# Side-chain swaps in a minibinder for universal stress protein G

Target, universal stress protein G from Rhodobacterales (possibly a single domain of it): MFSHIMIPVDIHLPPEIRKALDVAAQMARWQNARITIVSVTGTQPGDVTHSDAKISTELQAIVDQLTEQSGSEVSARNIHSVDVAAEVDGDLTRAAEEIGADLIVVGTHAPRITDHIFSSHAGYLAKHAKVSVFVVR

Starting minibinder, 66 residues: QYTIEEAFELFDKVDYKKNSILIVDKDGNVQILPPDMSRKEALKDIIKILDSSKPLLIVIFDLEKN

A model of the two together, with the target as the first chain:
């Protein structure tokens, strides 16, 4: 039985994240589990950087949706990272331990002919996390 | 017996129009559950497996069929 589900999110809500959110909300409702969504954002040049207020607004929209779907307590956490590409997998693994999550629900990348799950965050989490990992495709 | 990497590569080749539940434990044992379950039934079975299995479990599910 799970009590605290962590969901890594991209605030742009790609389709695989929406599938993962729906699965996690259903599991939380059945288990009376709380949910923490976790995003990792950086300050590196070459990506569109949203302001802290914009990030908070996008995360709150996801929190509101999940709260309605699950009927559970939902919170959000944003991790600032100097080098997201190098650090995101470690940041997510540490966050799961810090918040006391007992399940990670994670979406995979969009299916492209060159995309491999192992090169994605789902693969890393599945291999290195100390808790159960539910990979949603 | 599969590595986690091999299990994910195998799953990338599965027909996405079928429910596919792939379970991999930390010892590399792979189990594939029946593909014809409803979404609700599959999620309930996944919860039971995650409760009773070793901490690392990978389950992939086609959510477009409901």
């Amino acid at each position: 039985m799970f009590s605290h589900i962590m969901i890594p999110v991209d605030i742009h809500l790609p389709p695989e994240i929406r599938k993962a959110l729906d699965v996690a909300a259903q599991m939380a409702r059945w288990q009376n589990a709380r949910i923490t969504i976790v995003s990792v954002t950086g300050t590196q040049p070459g990506d569109v950087t949203h302001s802290d207020a914009k990030i908070s607004t996008e995360l709150q929209a996801i929190v509101d949706q999940l709260t309605e779907q699950s009927g559970s307590e939902v919170s959000a956490r944003n991790i600032h990272s100097v080098d997201v590409a190098a650090e995101v997998d470690g940041d997510l693994t540490r966050a799961a331990e810090e918040i006391g999550a007992d399940l990670i629900v994670v979406g995979t990348h969009a299916p492209r002919i060159t995309d491999h799950i192992f090169s994605s965050h789902a693969g890393y989490l599945a291999k290195h996390a100390k808790v159960s990992v539910f990979v949603v495709r | 017996q599969y590595t986690i990497e091999e299990a994910f590569e195998l799953f990338d080749k599965v027909d996405y129009k079928k429910n596919s539940i792939l379970i991999v434990d930390k010892d590399g044992n792979v189990q594939i559950l029946p593909p014809d379950m409803s979404r609700k039934e599959a999620l309930k079975d996944i919860i039971k497996i995650l409760d009773s299995s070793k901490p690392l479990l990978i389950v992939i599910f086609d959510l477009e069929k409901n």

The site on the target included a strand running from Val133 to Arg137, preceded by a loop bearing Val131 and Ser132. The target's helices contributed Lys19, Val23, Met27, Trp30, Gln31, Ala126 and Lys127, and its other loops added Met1, Phe2, Arg112 and Phe118.

All structures and binding outcomes here were computed, not measured. The starting design, which served as the first running best, could not be placed on the target with confidence.

## Step 1: L63H

L63H, within the binder's third strand, was predicted to disfavor binding to the target. Neither version had a reliable pose, so no contact explained the cost of trading a hydrophobic side chain for a more polar ring. Leucine stayed.

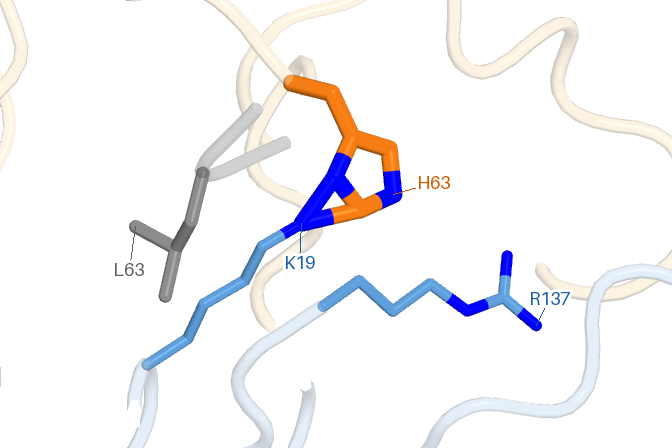
L63H near target Lys19 and Arg137, with the old binder laid onto the new pose, the old side chain gray, the new one orange and target residues blue. Throughout, dashed lines are the polar contacts of just the one model drawn; the text follows the consensus of the predictions, so the two can differ.

## Step 2: P55V

With P55V, the prediction left the running best as the better binder. Valine would have freed a binder loop from the constraint of proline's ring, but with both poses uncertain, any effect at the interface was unknown. The swap was dropped.

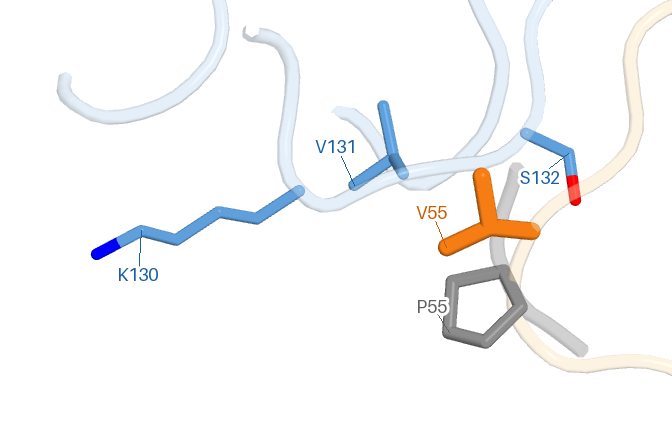
P55V beside target Lys130, Val131 and Ser132.

## Step 3: E5D+V59E

The computed binding outcome for E5D+V59E, compared with the running best, was a loss. The pair shortened an acidic side chain in the binder's first helix and put a charge at a hydrophobic position in its third strand. Neither design docked convincingly, and neither swap was tested alone. Both were discarded.

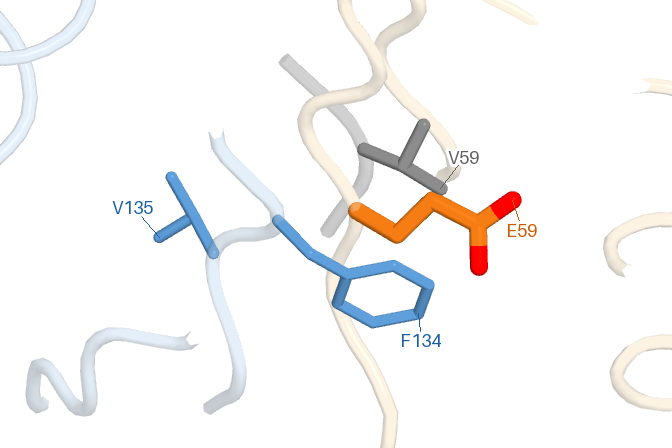
V59E with target Phe134 and Val135.

## Step 4: K40Y

In the predictions, K40Y appeared to be neutral. An aromatic ring replaced a flexible, positive side chain in the binder's second helix, and the binder's placement remained unresolved. The starting design stayed on as the running best.

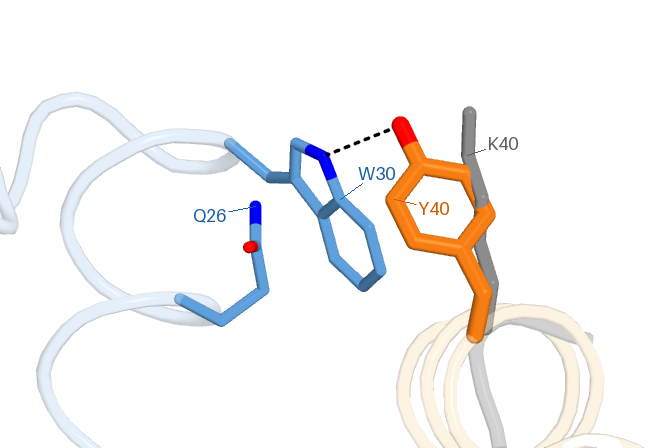
K40Y near target Gln26 and Trp30.

## Step 5: L43F

For the L43F variant, predicted binding to the target deteriorated. Phenylalanine kept this position in the binder's second helix hydrophobic while making it bulkier and more rigid. The ring may have been hard to accommodate, though there was no dependable pose to show it. The swap was not kept.

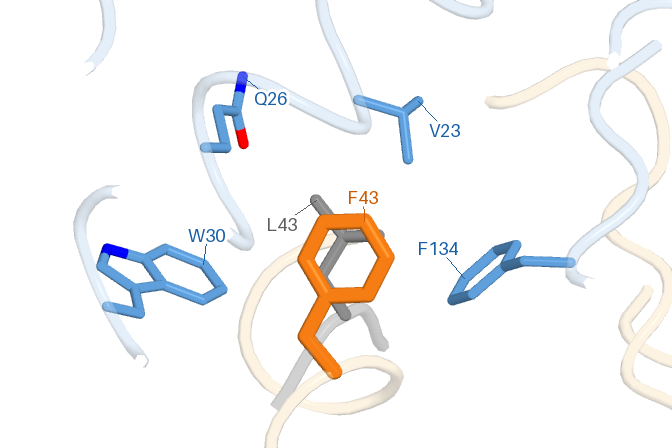
L43F with target Val23, Gln26, Trp30 and Phe134.

## Step 6: K44W

K44W, at the next position along the binder's second helix, disfavored modelled binding. It exchanged a long, charged side chain for a broad aromatic one. The complex was uncertain before and after, leaving the result unexplained, and lysine was retained.

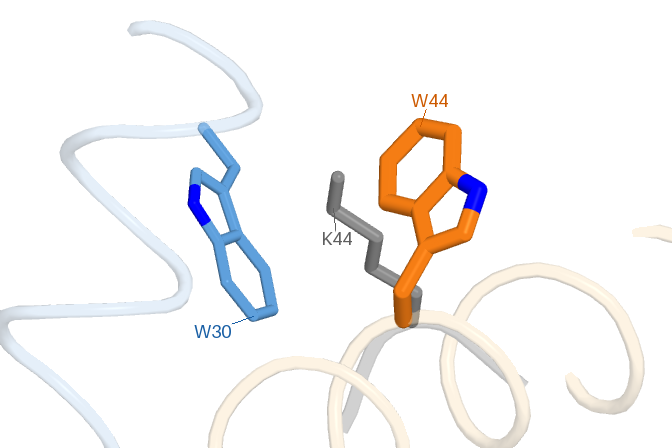
K44W beside target Trp30.

## Step 7: F8E+L63E

Had F8E+L63E gone ahead, it would have given a weaker predicted binder than the running best. Both swaps replaced hydrophobic residues with acids, in the binder's first helix and third strand respectively. Lost nonpolar surface was a possible cause, but neither design had a trustworthy pose, and the two effects could not be separated.

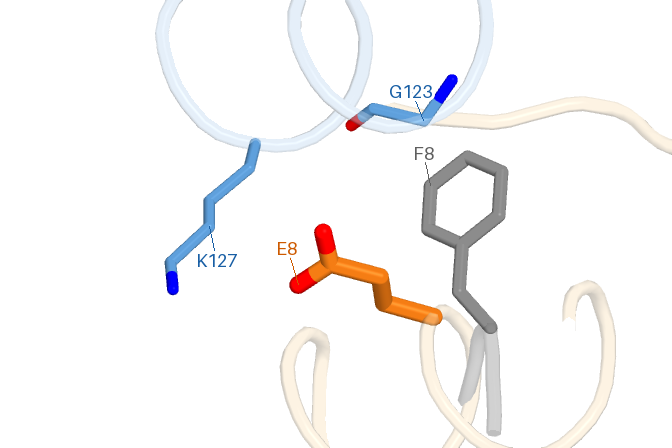
F8E near target Gly123 and Lys127, with the old binder laid onto the new pose.

## Step 8: L43Y

Against the running best, L43Y came out as a loss in predicted binding. Again no reliable contacts were available. Since tyrosine and phenylalanine both fared worse than leucine, this spot on the binder's second helix seemed poorly suited to aromatic bulk. The starting design remained in place.

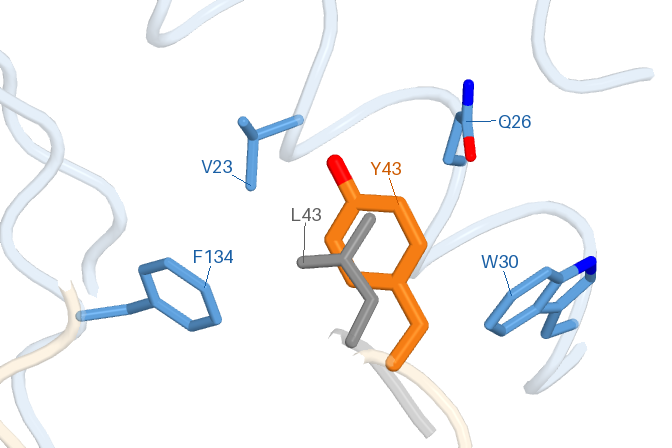
L43Y with target Val23, Gln26, Trp30 and Phe134.

## Step 9: F61A

F61A appeared to boost computed binding, and the variant became the running best. With phenylalanine at this third-strand position, the binder had no settled placement. With alanine it had one, although the new residue only grazed target Arg137. So faint a contact hardly explained the gain, and removing a ring that obstructed the strand's approach was a more plausible reason.

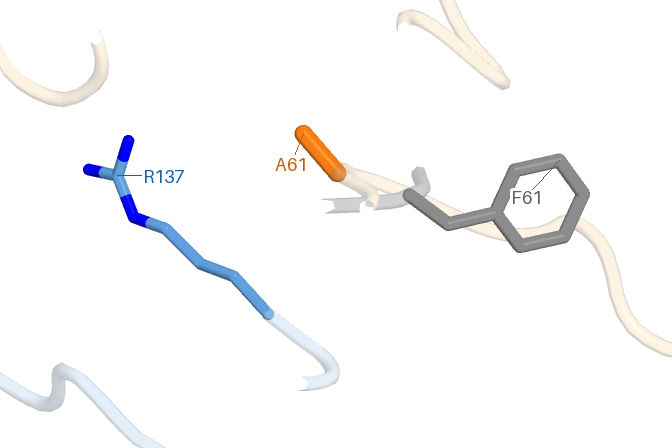
F61A beside target Arg137.

## Step 10: L56P

For the L56P variant, predicted binding improved greatly, and the swap was carried forward with F61A. Binder Leu56, in the loop before the third strand, had used its backbone to hydrogen-bond with target Ser132 and with the backbone of target Val133. Proline instead rested against target Val131.

In later designs, binder Leu57 made those hydrogen bonds. Proline has no backbone NH to donate and restricts the chain's shape, so it may have shifted the strand pairing into a more favorable register.

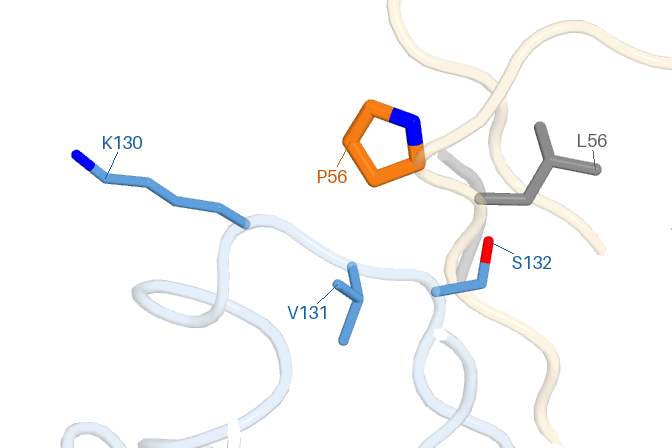
L56P with target Lys130, Val131 and Ser132.

## Step 11: D62A+E64K

D62A+E64K, in the binder's third strand and the loop after it, was predicted to disfavor binding and was dropped. Binder Asp62 had formed a salt bridge with target Arg137, and binder Glu64 another with target Lys19. The alanine only brushed that arginine, and the new lysine found no lasting partner. Elsewhere, binder Asp51 lost its packing against target Met1. These positive target residues seemed to prefer acidic partners, although each swap's share of the loss was unknown.

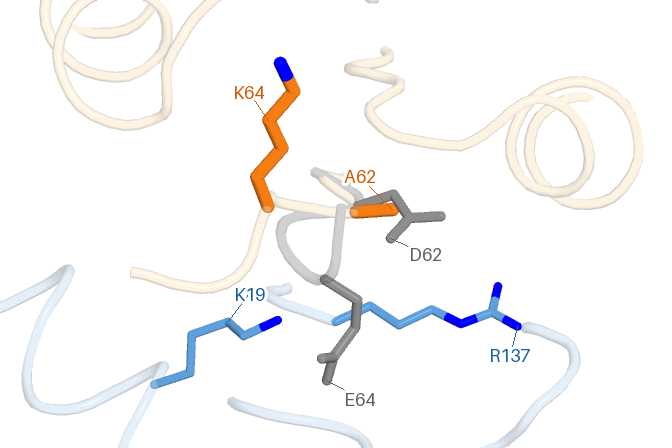
D62A+E64K with target Lys19 and Arg137.

## Step 12: I58D

Set against I58D, the running best was by far the better predicted binder, and it was retained. Binder Ile58, in the third strand, had packed against target Ala126. With aspartate there, the binder could no longer be placed reliably. Burying a charge against a nonpolar side chain is costly, and aspartate is also a poor strand former, so either effect could have undone the interface.

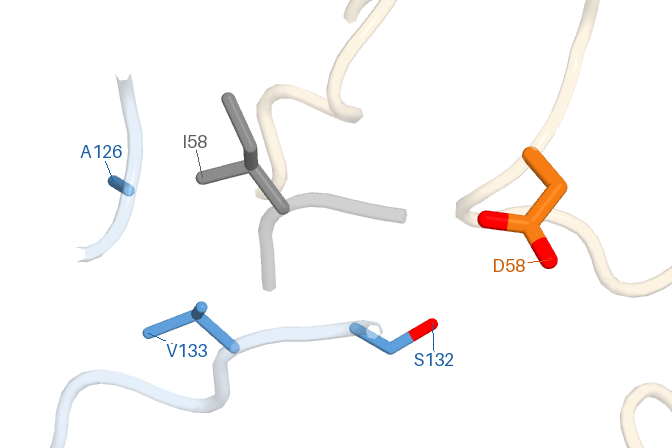
I58D near target Ala126, Ser132 and Val133, with the variant laid onto the earlier design's pose.

## Step 13: F8I+L43V

The modelled binding outcome for F8I+L43V was a gain, and both swaps joined the running best. In the first helix, binder Phe8 had lain against target Ile113 and Ile117, whereas isoleucine made only a glancing contact with target Arg137. In the second helix, binder Val43 kept leucine's contacts with target Val23, Met27 and Trp30 but no longer reached Phe134. Binder Ile60 also gained packing against target Arg137.

Smaller hydrophobic side chains may have let the binder seat itself better. That reading fitted the losses with aromatic rings at binder position 43, but neither swap could be credited alone.

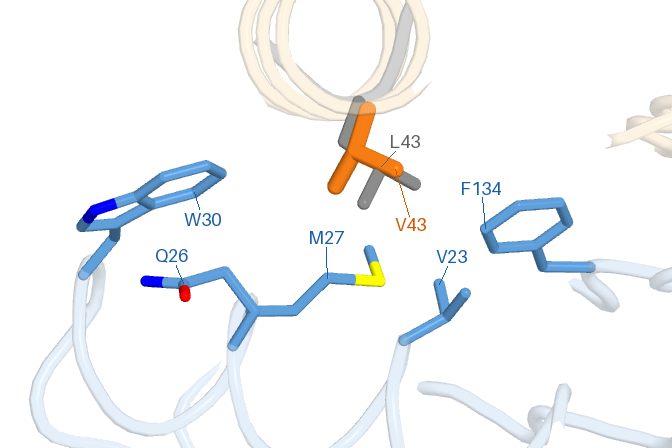
L43V among target Val23, Gln26, Met27, Trp30 and Phe134.

## Step 14: K65D

As modelled, K65D appeared to strengthen binding, and it was carried forward. Binder Lys65, in the terminal loop, had scarcely met target Lys19, which bore the same charge. Aspartate formed a salt bridge with it, the likely source of the gain. Binder Lys18 also came close to target Lys19, but any repulsion between them was apparently outweighed.

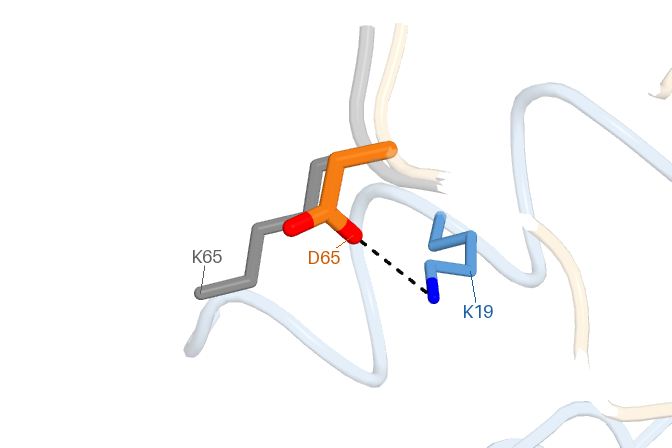
K65D beside target Lys19.

## Step 15: K44I+L57H

For the K44I+L57H variant, expected binding deteriorated sharply, and the running best stood. Binder Lys44 had leaned on target Trp30 from the second helix, while the shorter, branched isoleucine held no steady contact. In the third strand, binder His57 preserved leucine's backbone pairing with target Val133, but the hydrogen bond to target Ser132 gave way to one with the backbone of target Ala126.

Binder Ile4, Arg39 and Ile47 also lost their packing against target Phe118, Val23 and Phe2, respectively. Losses across both helices suggested that the whole binder had shifted, though either swap could have been responsible.

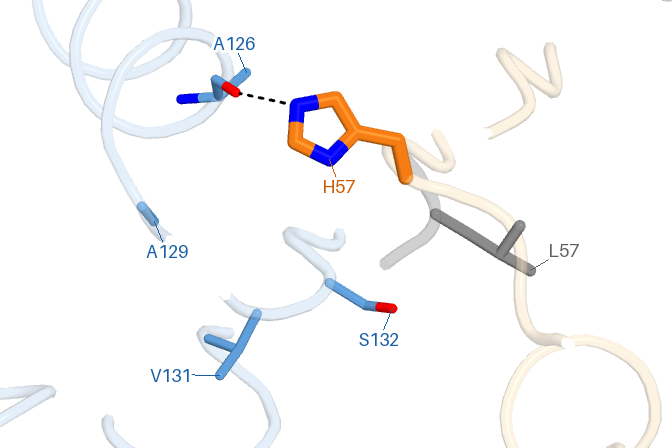
L57H with target Ala126, Ala129, Val131 and Ser132.

## Step 16: R39K

R39K, within the binder's second helix, was computed to disfavor binding and was not adopted. Arginine had packed against target Val23, whereas lysine only skimmed target Lys19 and Val23. The close approach of binder Lys18 to target Lys19 disappeared, but that relief did not compensate. Because the swap preserved charge, arginine's longer reach and broad, flat end probably made the difference.

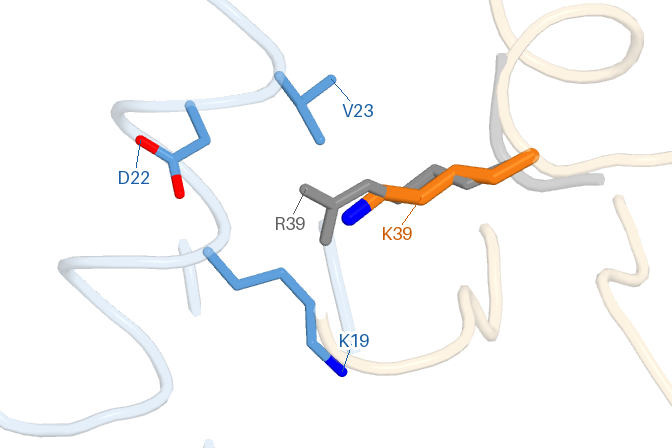
R39K near target Lys19, Asp22 and Val23.

## The overall best: F8I+L43V+L56P+F61A+K65D

The best design was the one reached in step 14: QYTIEEAIELFDKVDYKKNSILIVDKDGNVQILPPDMSRKEAVKDIIKILDSSKPPLIVIADLEDN

Its predicted binding was far better than that of the start, and its interface was modelled with confidence.

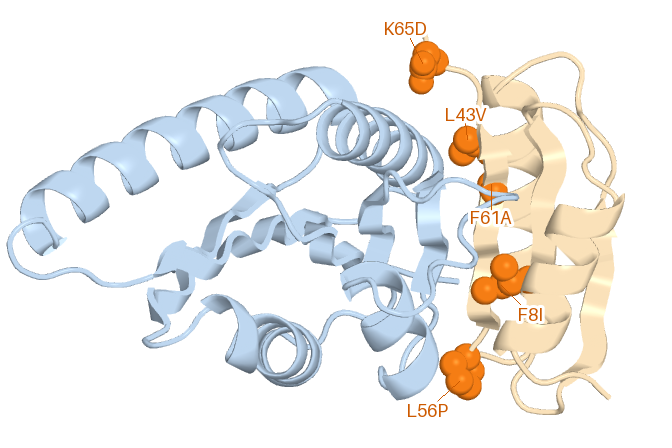
The whole final complex, with the target pale blue, the binder pale orange and side chains that differ from the start as orange spheres.

## What this target wants from a binder

The predictions favored a binder strand paired backbone to backbone with target Val133, Val135 and Arg137, supplied here by binder Leu57, Val59, Ala61 and Leu63. Proline at binder position 56, leading into that strand, gave the largest gain. Along the strand, the preferred binder side chains were mostly nonpolar: isoleucine at 58 against target Ala126, a small alanine at 61 against target Phe134, and leucine at 63 against target Val23.

Beside the strand, the favored design laid its second helix over the target's hydrophobic patch of Phe2, Val23, Met27, Trp30 and Phe134. It used aliphatic side chains at binder positions 43, 46, 47 and 50, together with the long arms of binder Arg39, Lys40 and Lys44. From the first helix, binder Ile4 and Ile8 covered target Phe118.

The target's positive residues were met by acids, with binder Asp62 at target Arg137 and binder Asp65 at target Lys19. Binder Glu5, Asp12 and Asp15 also formed salt bridges with target Lys127, Arg137 and Arg112, respectively, though none of these was tested alone.

On the binder, the predictions argued against aromatic bulk at 43 and 61, aspartate at 58, histidine at 63, tryptophan at 44, valine at 55 and lysine in place of Arg39. With less certainty about the individual swaps, they also disfavored removing the acids at 62 and 64 together, combining isoleucine at 44 with histidine at 57, and the pairs that put glutamate at hydrophobic positions 8, 59 or 63.